The target is an HMA domain-containing protein from Actinomycetota, possibly a single domain of it.

Target sequence: MAVLQETIRVTGMRCERCVGRLAVALRGHEGLESATANLIGDVTLAWDEERTSREALLAALARAVFREASGASLVRE

Starting antibody Fv, with heavy and light chains each numbered sequentially: VH: EVQLVQSGAEVKKPGSSVKVSCKASGGTFRYYAISWVRQAPGQGLEWMGGIILILDFTNYAQKFQGRVTITADESTSTAYMELSSLRSEDTAVYYCARVEPDPGFFILSWGQGTLVTVSS VL: NFMLTQPHSVSESPGKTVTISCTRSSGSITSDNIYWYQQRPGSAPTTVIYRGDKRPSGVPDRFSGSIDSSSNSASLTISGLKTEDEADYYCQSDEENSSHLVFGGGTKLTVL

A model of the two together, with the target as the first chain:
């Protein structure tokens, strides 16, 4: 079993208030080992791939109106 | 349900530091948000700062920025507030509180309070 | 930045009804950002109203909360006053765009 880690840029993170909403979105997510976030929307997640998935975590974030940034943000560089 | 038990009263000299503990029971500690609120004698409630454990995110009231440090130890389900460079006006009861952080920030349960007296 | 303004004190007789106001200086009061705490002398505060009008388990139904959008204020109403209701009452809101908690100055309720 492996713990995977990824930093995902999300939309919807604009201020400290959004951090509370993110915390509630991740509450009780089995398989999530750790999380951190900054105020520009970089969310670093570590999870047990046998208990959850990137897709399940992204779905949890989306229900709280945090969406993975499109390829447009990558193109801006 | 969720209970918060704080460390005992402290008497401190000006210029020193104090570290107050807040042990949580009931529920899953890593999902908690913990705030620290103080109350000087005869005065109202004053928010000092807080921590959102699952994200390791701390924030401090501007008045206390630079003097307060809020930490937590998940292995002991304990949050801490350390206030440095103590003055007599820091004499107060210090509360830890469990906060629900969405849709707004509000307190669900309060610790019993810790009296910190700063005198020479 | 905003302030929450409460009357310094209110008093009323047992069995009567009292209303404690809380006015927010900027930004809107909503049902999702106003809360009320009771603090009896010598005790830690306890939550009596959350999310504008909801009561935690164990809080009597004679405690109620309301919001008046036109005056940007909230009210805590206590009916059937009892002597044990004598306490300090604080409203609290959160700062928009931050995780900061802002308390009103508190209202001392005396039950005569």
């Amino acid at each position: 079993m492996a713990v995977l880690q990824e930093t995902i840029r999300v939309t919807g993170m604009r201020c400290e208030r959004c951090v509370g909403r993110l915390a509630v979105a991740l509450r009780g997510h089995e398989g999530l080992e750790s999380a951190t976030a900054n105020l520009i929307g970089d969310v670093t997640l570590a999870w047990d791939e046998e208990r959850t998935s990137r897709e399940a975590l992204l779905a949890a974030l989306a229900r709280a109106v945090f969406r993975e940034a499109s390829g447009a943000s990558l193109v801006r560089e | 349900e969720v209970q918060l038990v704080q460390s005992g009263a402290e008497v401190k000299k000006p210029g020193s530091s104090v570290k107050v503990s807040c042990k949580a029971s009931g529920g899953t500690f890593r999902y908690y948000a913990i705030s620290w609120v103080r109350q000087a004698p005869g005065q109202g409630l004053e928010w000092m700062g807080g921590i959102i454990l699952i994200l390791d995110f701390t924030n401090y009231a501007q008045k206390f920025q630079g003097r307060v440090t809020i930490t937590a130890d998940e292995s002991t389900s304990t949050a801490y507030m350390e206030l440095s460079s103590l003055r007599s006006e820091d004499t107060a009861v210090y509360y830890c509180a469990r906060v629900e952080p969405d849709p707004g920030f509000f307190i669900l349960s309060w610790g019993q309070g810790t009296l910190v007296t700063v005198s020479s | 930045n905003f302030m929450l303004t409460q009357p310094h004190s209110v008093s009323e007789s047992p069995g009567k009804t009292v209303t404690i106001s809380c006015t927010r200086s900027s930004g809107s009061i909503t049902s999702d950002n106003i809360y009320w705490y009771q603090q009896r002398p010598g005790s830690a505060p306890t939550t009596v109203i959350y999310r504008g009008d909801k009561r935690p388990s164990g809080v009597p139904d004679r405690f109620s909360g309301s919001i008046d959008s036109s005056s940007n204020s909230a009210s805590l109403t206590i009916s059937g006053l009892k002597t044990e209701d004598e306490a300090d009452y604080y409203c609290q809101s959160d700062e928009e765009n931050s995780s900061h908690l802002v308390f009103g100055g508190g209202t001392k309720l005396t039950v005569l």

All structures and outcomes here are computational predictions, with no experimental measurements behind them.

## Heavy 31 and light 98

What happens when heavy Tyr31Asn is paired with light Ser98Pro? The predicted effect is neutral, and the starting sequence remains the working design.

In CDR-H1, heavy Tyr31 lies against target Arg27 and Gly28 and hydrogen-bonds to the Gly28 backbone. The smaller asparagine keeps that bond and the Arg27 contact, suggesting the ring is dispensable. In CDR-L3, proline only grazes target Glu16, where serine sat snugly. Elsewhere, light Asp32 gains a backbone hydrogen bond to target Arg17, while heavy Phe57 loses contact with target Glu16.

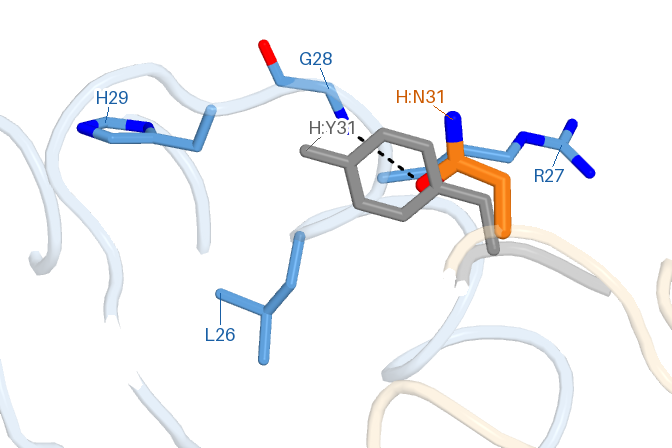
Heavy Tyr31Asn, with the old side chain in gray, the new one in orange, and target Leu26, Arg27, Gly28 and His29 in blue. Throughout, dashed lines are the polar contacts of just the one model drawn; the description keeps to bonds found in a majority of the models.

## Aspartate at heavy 31

How does heavy Tyr31Asp fare? This variant is more likely to bind, by the model, and becomes the working design.

Aspartate makes the same contacts as asparagine, resting against target Arg27 and hydrogen-bonding to the backbone of target Gly28. The two side chains are similar in size, so the likely advantage is a negative charge beside the positive arginine, although no salt bridge appears.

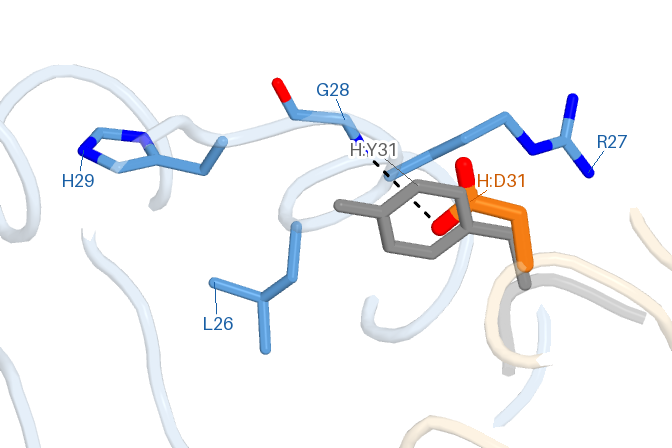
Heavy Tyr31Asp beside target Arg27 and Gly28.

## Leucine at heavy 52

What does heavy Ile52Leu do in CDR-H2? Predicted binding is essentially unchanged, so isoleucine stays.

Both side chains sit against Val19 on the target's helix. They are equally sized hydrocarbons that branch at different points, and here either seems to cover the valine adequately.

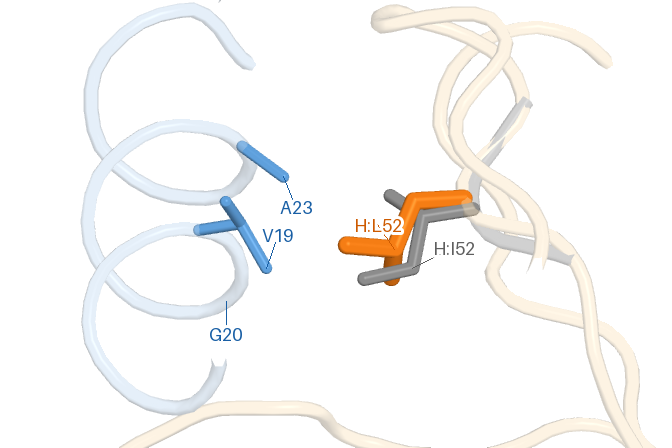
Heavy Ile52Leu with target Val19, Gly20 and Ala23.

## Light 94 and 95

What about light Asp94Tyr with light Glu95Asp? The predicted effect is strongly negative, and neither mutation is kept.

In the working design, light Asp94 forms a salt bridge with target Arg17, and light Glu95 makes a backbone hydrogen bond to the same residue. Tyrosine removes the bridging charge and adds bulk, while aspartate shortens the neighboring side chain. The lost charge is a plausible cause, but the variant cannot be placed reliably on the target, so its contacts are unknown.

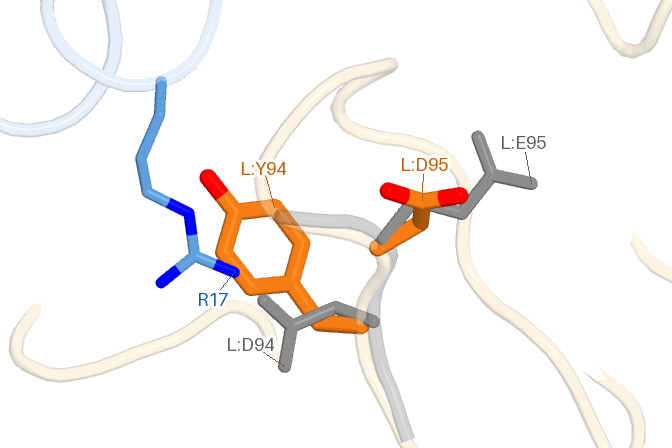
Light Asp94Tyr and Glu95Asp near target Arg17, overlaid on the working design's pose.

## Light 94 and 99

How do the hydrophobic mutations light Asp94Ile and light Ser99Phe compare? By the model, they make binding far less likely, and both are dropped.

Isoleucine cannot form the salt bridge with target Arg17, and phenylalanine puts a large ring where serine only brushes target Glu16. No trustworthy complex emerges, so lost charge and crowding both remain possible explanations.

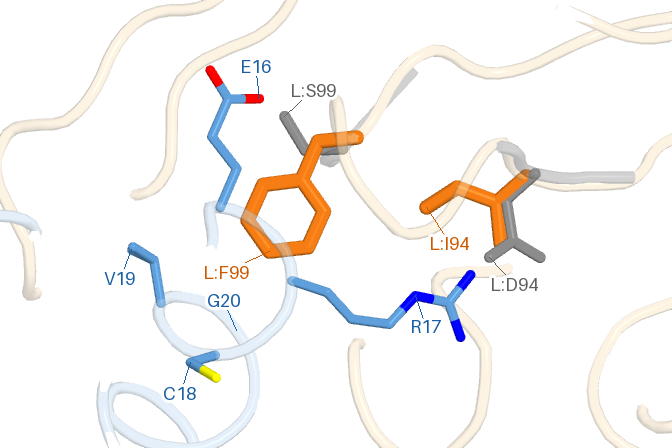
Light Ser99Phe and Asp94Ile on the working design's pose, with target Glu16 through Gly20.

## Heavy 57 and 104

What follows from heavy Phe57Leu plus heavy Gly104Ile? Predicted binding falls sharply, leaving the working design as it is.

The ring of heavy Phe57 covers target Glu16 and Val19, and leucine offers less surface. Heavy Gly104 hardly reaches target Arg17, but glycine allows backbone shapes that isoleucine resists, which may matter to CDR-H3. The variant's placement is too uncertain to check either idea.

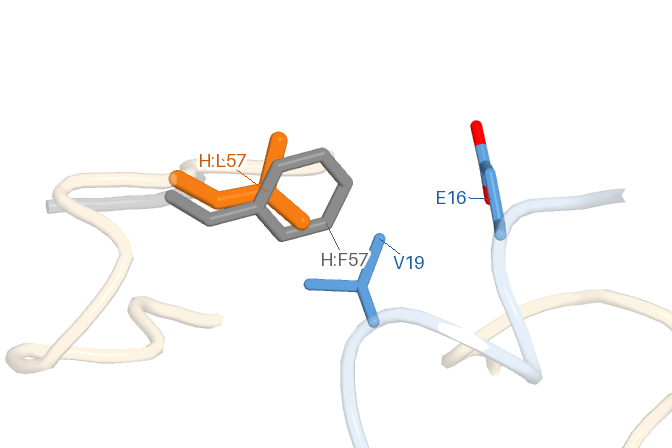
Heavy Phe57Leu near target Glu16 and Val19, superimposed on the working design's pose.

## Light 95 and 99

Where do light Glu95Tyr and light Ser99Arg lead? The variant is much less likely to bind, by the model, and is set aside.

Bulky residues replace a glutamate that makes a backbone hydrogen bond to target Arg17 and a serine that skims target Glu16. An arginine could in principle pair with that target glutamate, but the model finds no convincing arrangement for the complex. This part of CDR-L3 may have little room to spare.

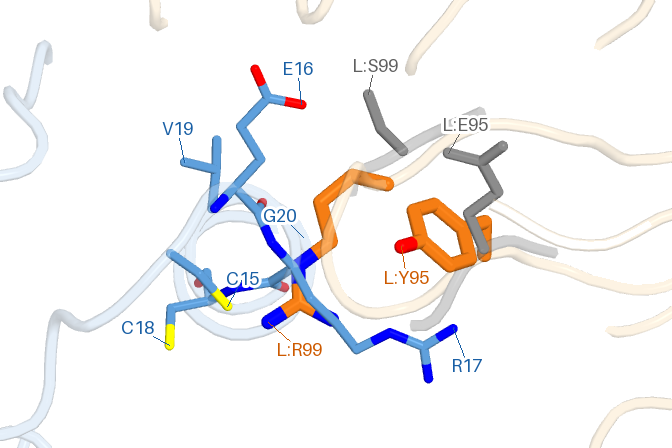
Light Ser99Arg and Glu95Tyr laid onto the working design's pose, with target Cys15 through Gly20.

## Serine at heavy 31

What does heavy Asp31Ser change? Its predicted effect is negative, so aspartate stays.

Serine still touches target Arg27 but loses the hydrogen bond to the backbone of target Gly28. Heavy Ile54 gains a contact with target Arg27, evidently without making up the difference. A shorter reach and the missing charge could both contribute.

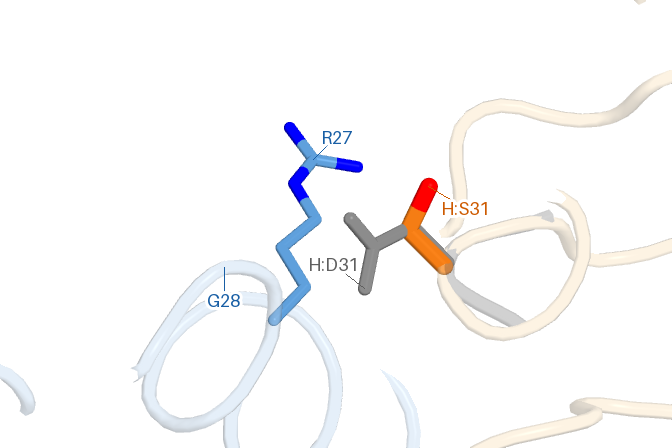
Heavy Asp31Ser next to target Arg27 and Gly28.

## Heavy 103 and light 95

How does the design respond to heavy Pro103Tyr with light Glu95Ser? The model predicts a large negative effect, and the pair is discarded.

Both original residues make backbone hydrogen bonds to target Arg17. Such bonds depend on loop shape, which replacing a rigid proline could alter. Without a dependable structure for the variant, that remains a guess.

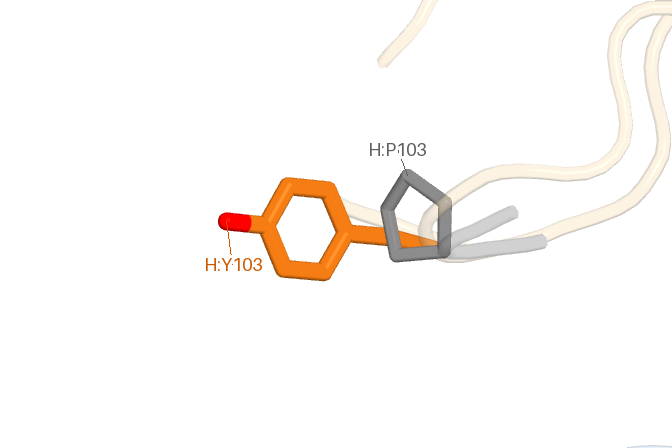
Heavy Pro103Tyr on the working design's pose, with no target residue near enough to draw.

## Heavy 57 and 105

What comes of heavy Phe57Tyr together with heavy Phe105Lys? The predicted effect is positive, and both join heavy Asp31 in the working design.

Tyrosine preserves the ring's contacts with target Glu16 and Val19 and adds a hydrogen bond to that glutamate, a natural partner for its hydroxyl. Heavy Phe105 only grazes target Gly20 before the mutation, and lysine makes no lasting target contact. Nearby, heavy Asp102 trades target Val24 for Gly20, and heavy Pro103 loses its backbone bond to target Arg17. The new hydrogen bond is an appealing explanation, but neither mutation is tested alone.

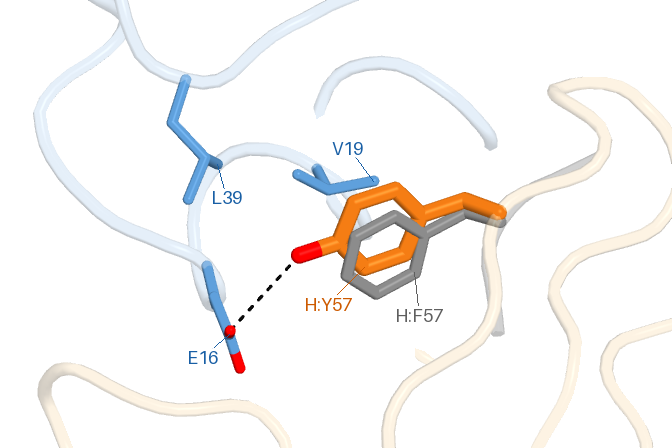
Heavy Phe57Tyr with target Glu16, Val19 and Leu39.

## Arginine at light 98

What is the effect of light Ser98Arg? Binding becomes less likely, by the model, and the working design keeps serine.

Old and new side chains alike make only glancing contact with target Glu16, and the opposite charges form no salt bridge. The contacts do not explain the decline.

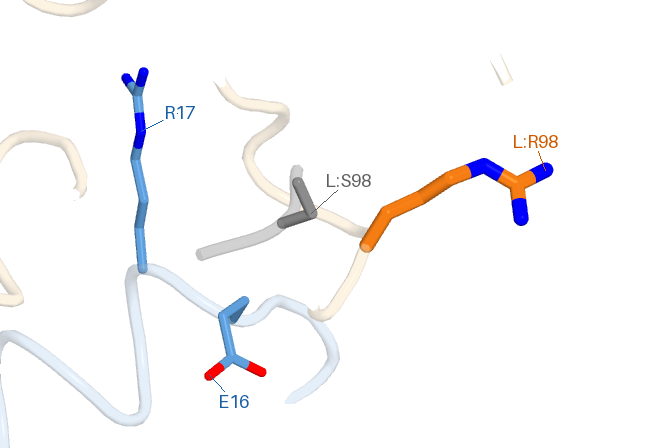
Light Ser98Arg near target Glu16 and Arg17.

## Heavy 30 and 101

How do heavy Arg30Tyr and heavy Pro101Asn play out? Their predicted effect is strongly negative, so neither carries forward.

Heavy Arg30 hydrogen-bonds to the backbone of target Leu32 and Glu33, while heavy Pro101 fits against Gly20 and Val24 on the target's helix. Tyrosine lacks arginine's flexible reach and array of donors, and asparagine is a polar substitute for a compact nonpolar ring. Either could hurt, but the model settles on no reliable binding position.

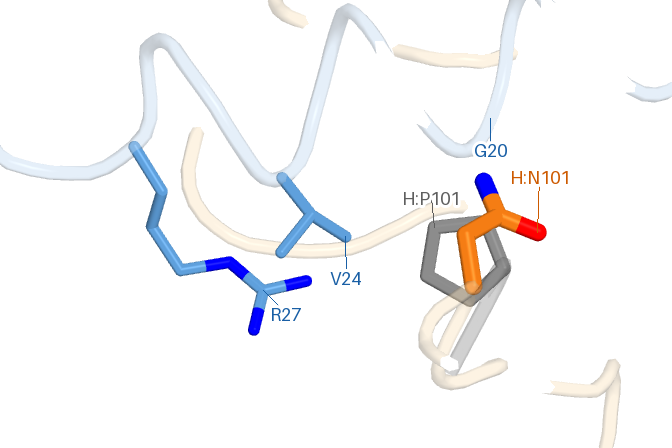
Heavy Pro101Asn overlaid on the working design's pose, with target Gly20, Val24 and Arg27.

## Heavy 30 and 52

What if heavy Arg30Asn comes with heavy Ile52Thr? This variant is far less likely to bind, by the model, and is not adopted.

Asparagine loses the bonds to the backbone of target Leu32 and Glu33 and finds no stable replacement. Threonine still meets target Val19, though it has less nonpolar surface. The antibody also shifts, so that heavy Asp31 loses its bond to target Gly28 and heavy Pro101 leaves target Val24. This fits an anchoring role for heavy Arg30, although threonine may share the blame.

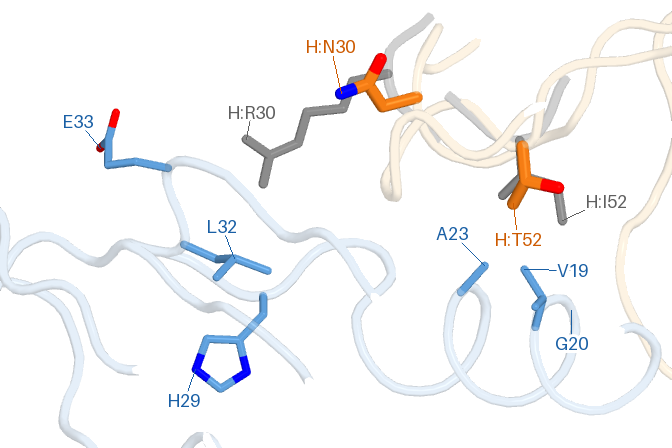
Heavy Ile52Thr and Arg30Asn with target Val19, Ala23, Leu32 and Glu33.

## Heavy 52 and light 98

What do heavy Ile52Leu and light Ser98Arg do in combination? Together their predicted effect is positive, and both enter the working design.

Leucine now spans target Val19 and Ala23, where isoleucine reaches only the valine. Light Arg98, like serine, scarcely meets target Glu16, and heavy Asp102 loses its contact with target Gly20.

Only the leucine separates this variant from the unfavorable light Ser98Arg variant, so it helps in this setting, plausibly by covering more of the helix. Its earlier neutral result, with no contact to target Ala23, suggests that the benefit depends on the surrounding sequence. Whether the arginine contributes is unresolved.

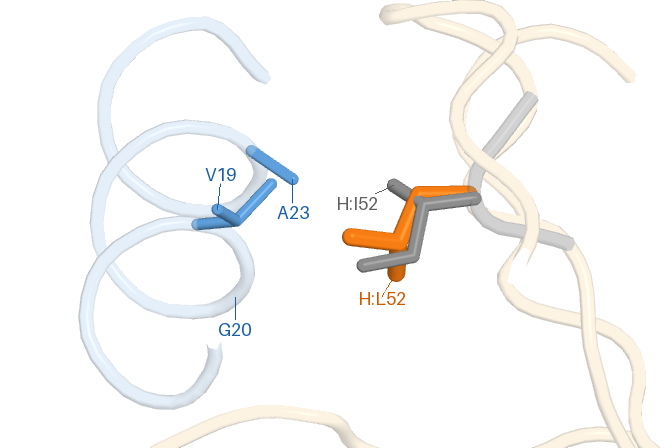
Heavy Ile52Leu alongside target Val19, Gly20 and Ala23.

## Heavy 31 and 54

How does heavy Asp31Trp fare alongside heavy Ile54Met? Predicted binding drops steeply, and the working design stands.

Tryptophan touches target Arg27 and Leu32 but gives up the negative charge and the bond to the backbone of target Gly28. Methionine keeps isoleucine's contacts with target Ala23 and Leu26 while exchanging Leu32 for Ala35, and heavy Asp102 regains target Gly20. The lost bond and charge echo the serine variant at heavy 31, but methionine's share cannot be separated out.

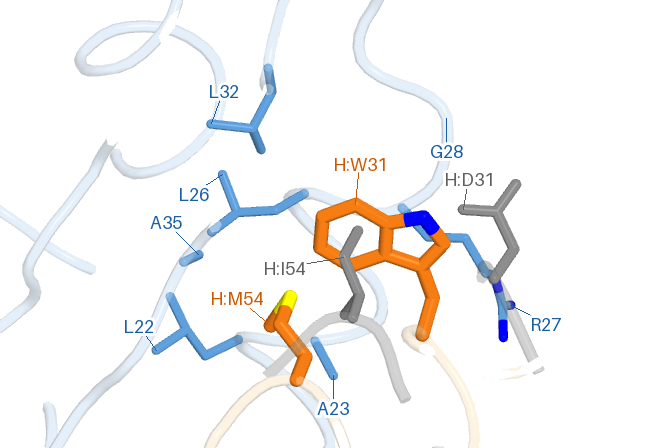
Heavy Ile54Met and Asp31Trp among target Ala23, Leu26, Arg27, Gly28, Leu32 and Ala35.

## What this target wants

The best design overall carries heavy Tyr31Asp, Ile52Leu, Phe57Tyr and Phe105Lys, plus light Ser98Arg. By the model, it is far more likely to bind than the starting antibody, and its interface is predicted with moderate confidence.

Its sequence: VH: EVQLVQSGAEVKKPGSSVKVSCKASGGTFRDYAISWVRQAPGQGLEWMGGILLILDYTNYAQKFQGRVTITADESTSTAYMELSSLRSEDTAVYYCARVEPDPGKFILSWGQGTLVTVSS VL: NFMLTQPHSVSESPGKTVTISCTRSSGSITSDNIYWYQQRPGSAPTTVIYRGDKRPSGVPDRFSGSIDSSSNSASLTISGLKTEDEADYYCQSDEENRSHLVFGGGTKLTVL

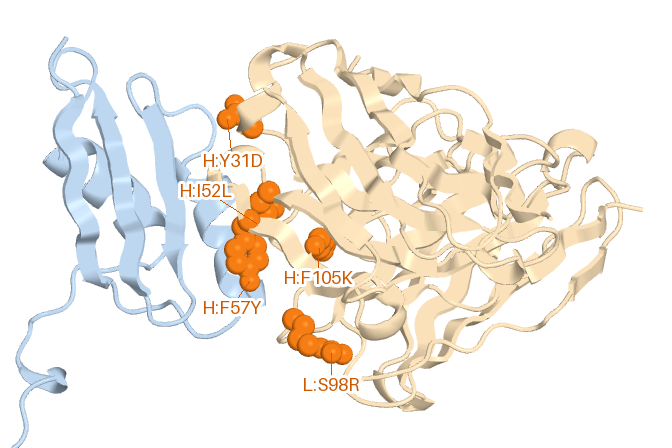
The whole final complex, with the target in pale blue, the antibody in pale orange and the side chains that differ from the start as orange spheres.

The predictions favor a nonpolar center supplied by the heavy chain. Heavy Leu52, Ile54, Leu55 and Pro101 cover the target's helix from Val19 to Leu26, with heavy Leu55 also reaching target Ala35 and Thr36.

Around that center, they favor well-matched polar groups. These include a long hydrogen-bond donor at heavy 30 for the backbone of target Leu32 and Glu33, and a short acid at heavy 31 beside target Arg27 and Gly28. At heavy 57, tyrosine both covers target Val19 and bonds to target Glu16, though its gain is seen only together with heavy Lys105. Heavy Glu100 forms a salt bridge with target Arg27 in both the starting and final designs, but like heavy Leu55 it is never varied.

The predictions disfavor giving up the backbone hydrogen bonds made by heavy 30 and 31. They also argue against replacing the prolines or glycine of CDR-H3, or putting bulky residues at light 94, 95 and 99, even though light 94 and 95 make no clear contact in the final complex. Most of these cautions come from paired mutations, so they apply more firmly to the combinations than to any single residue.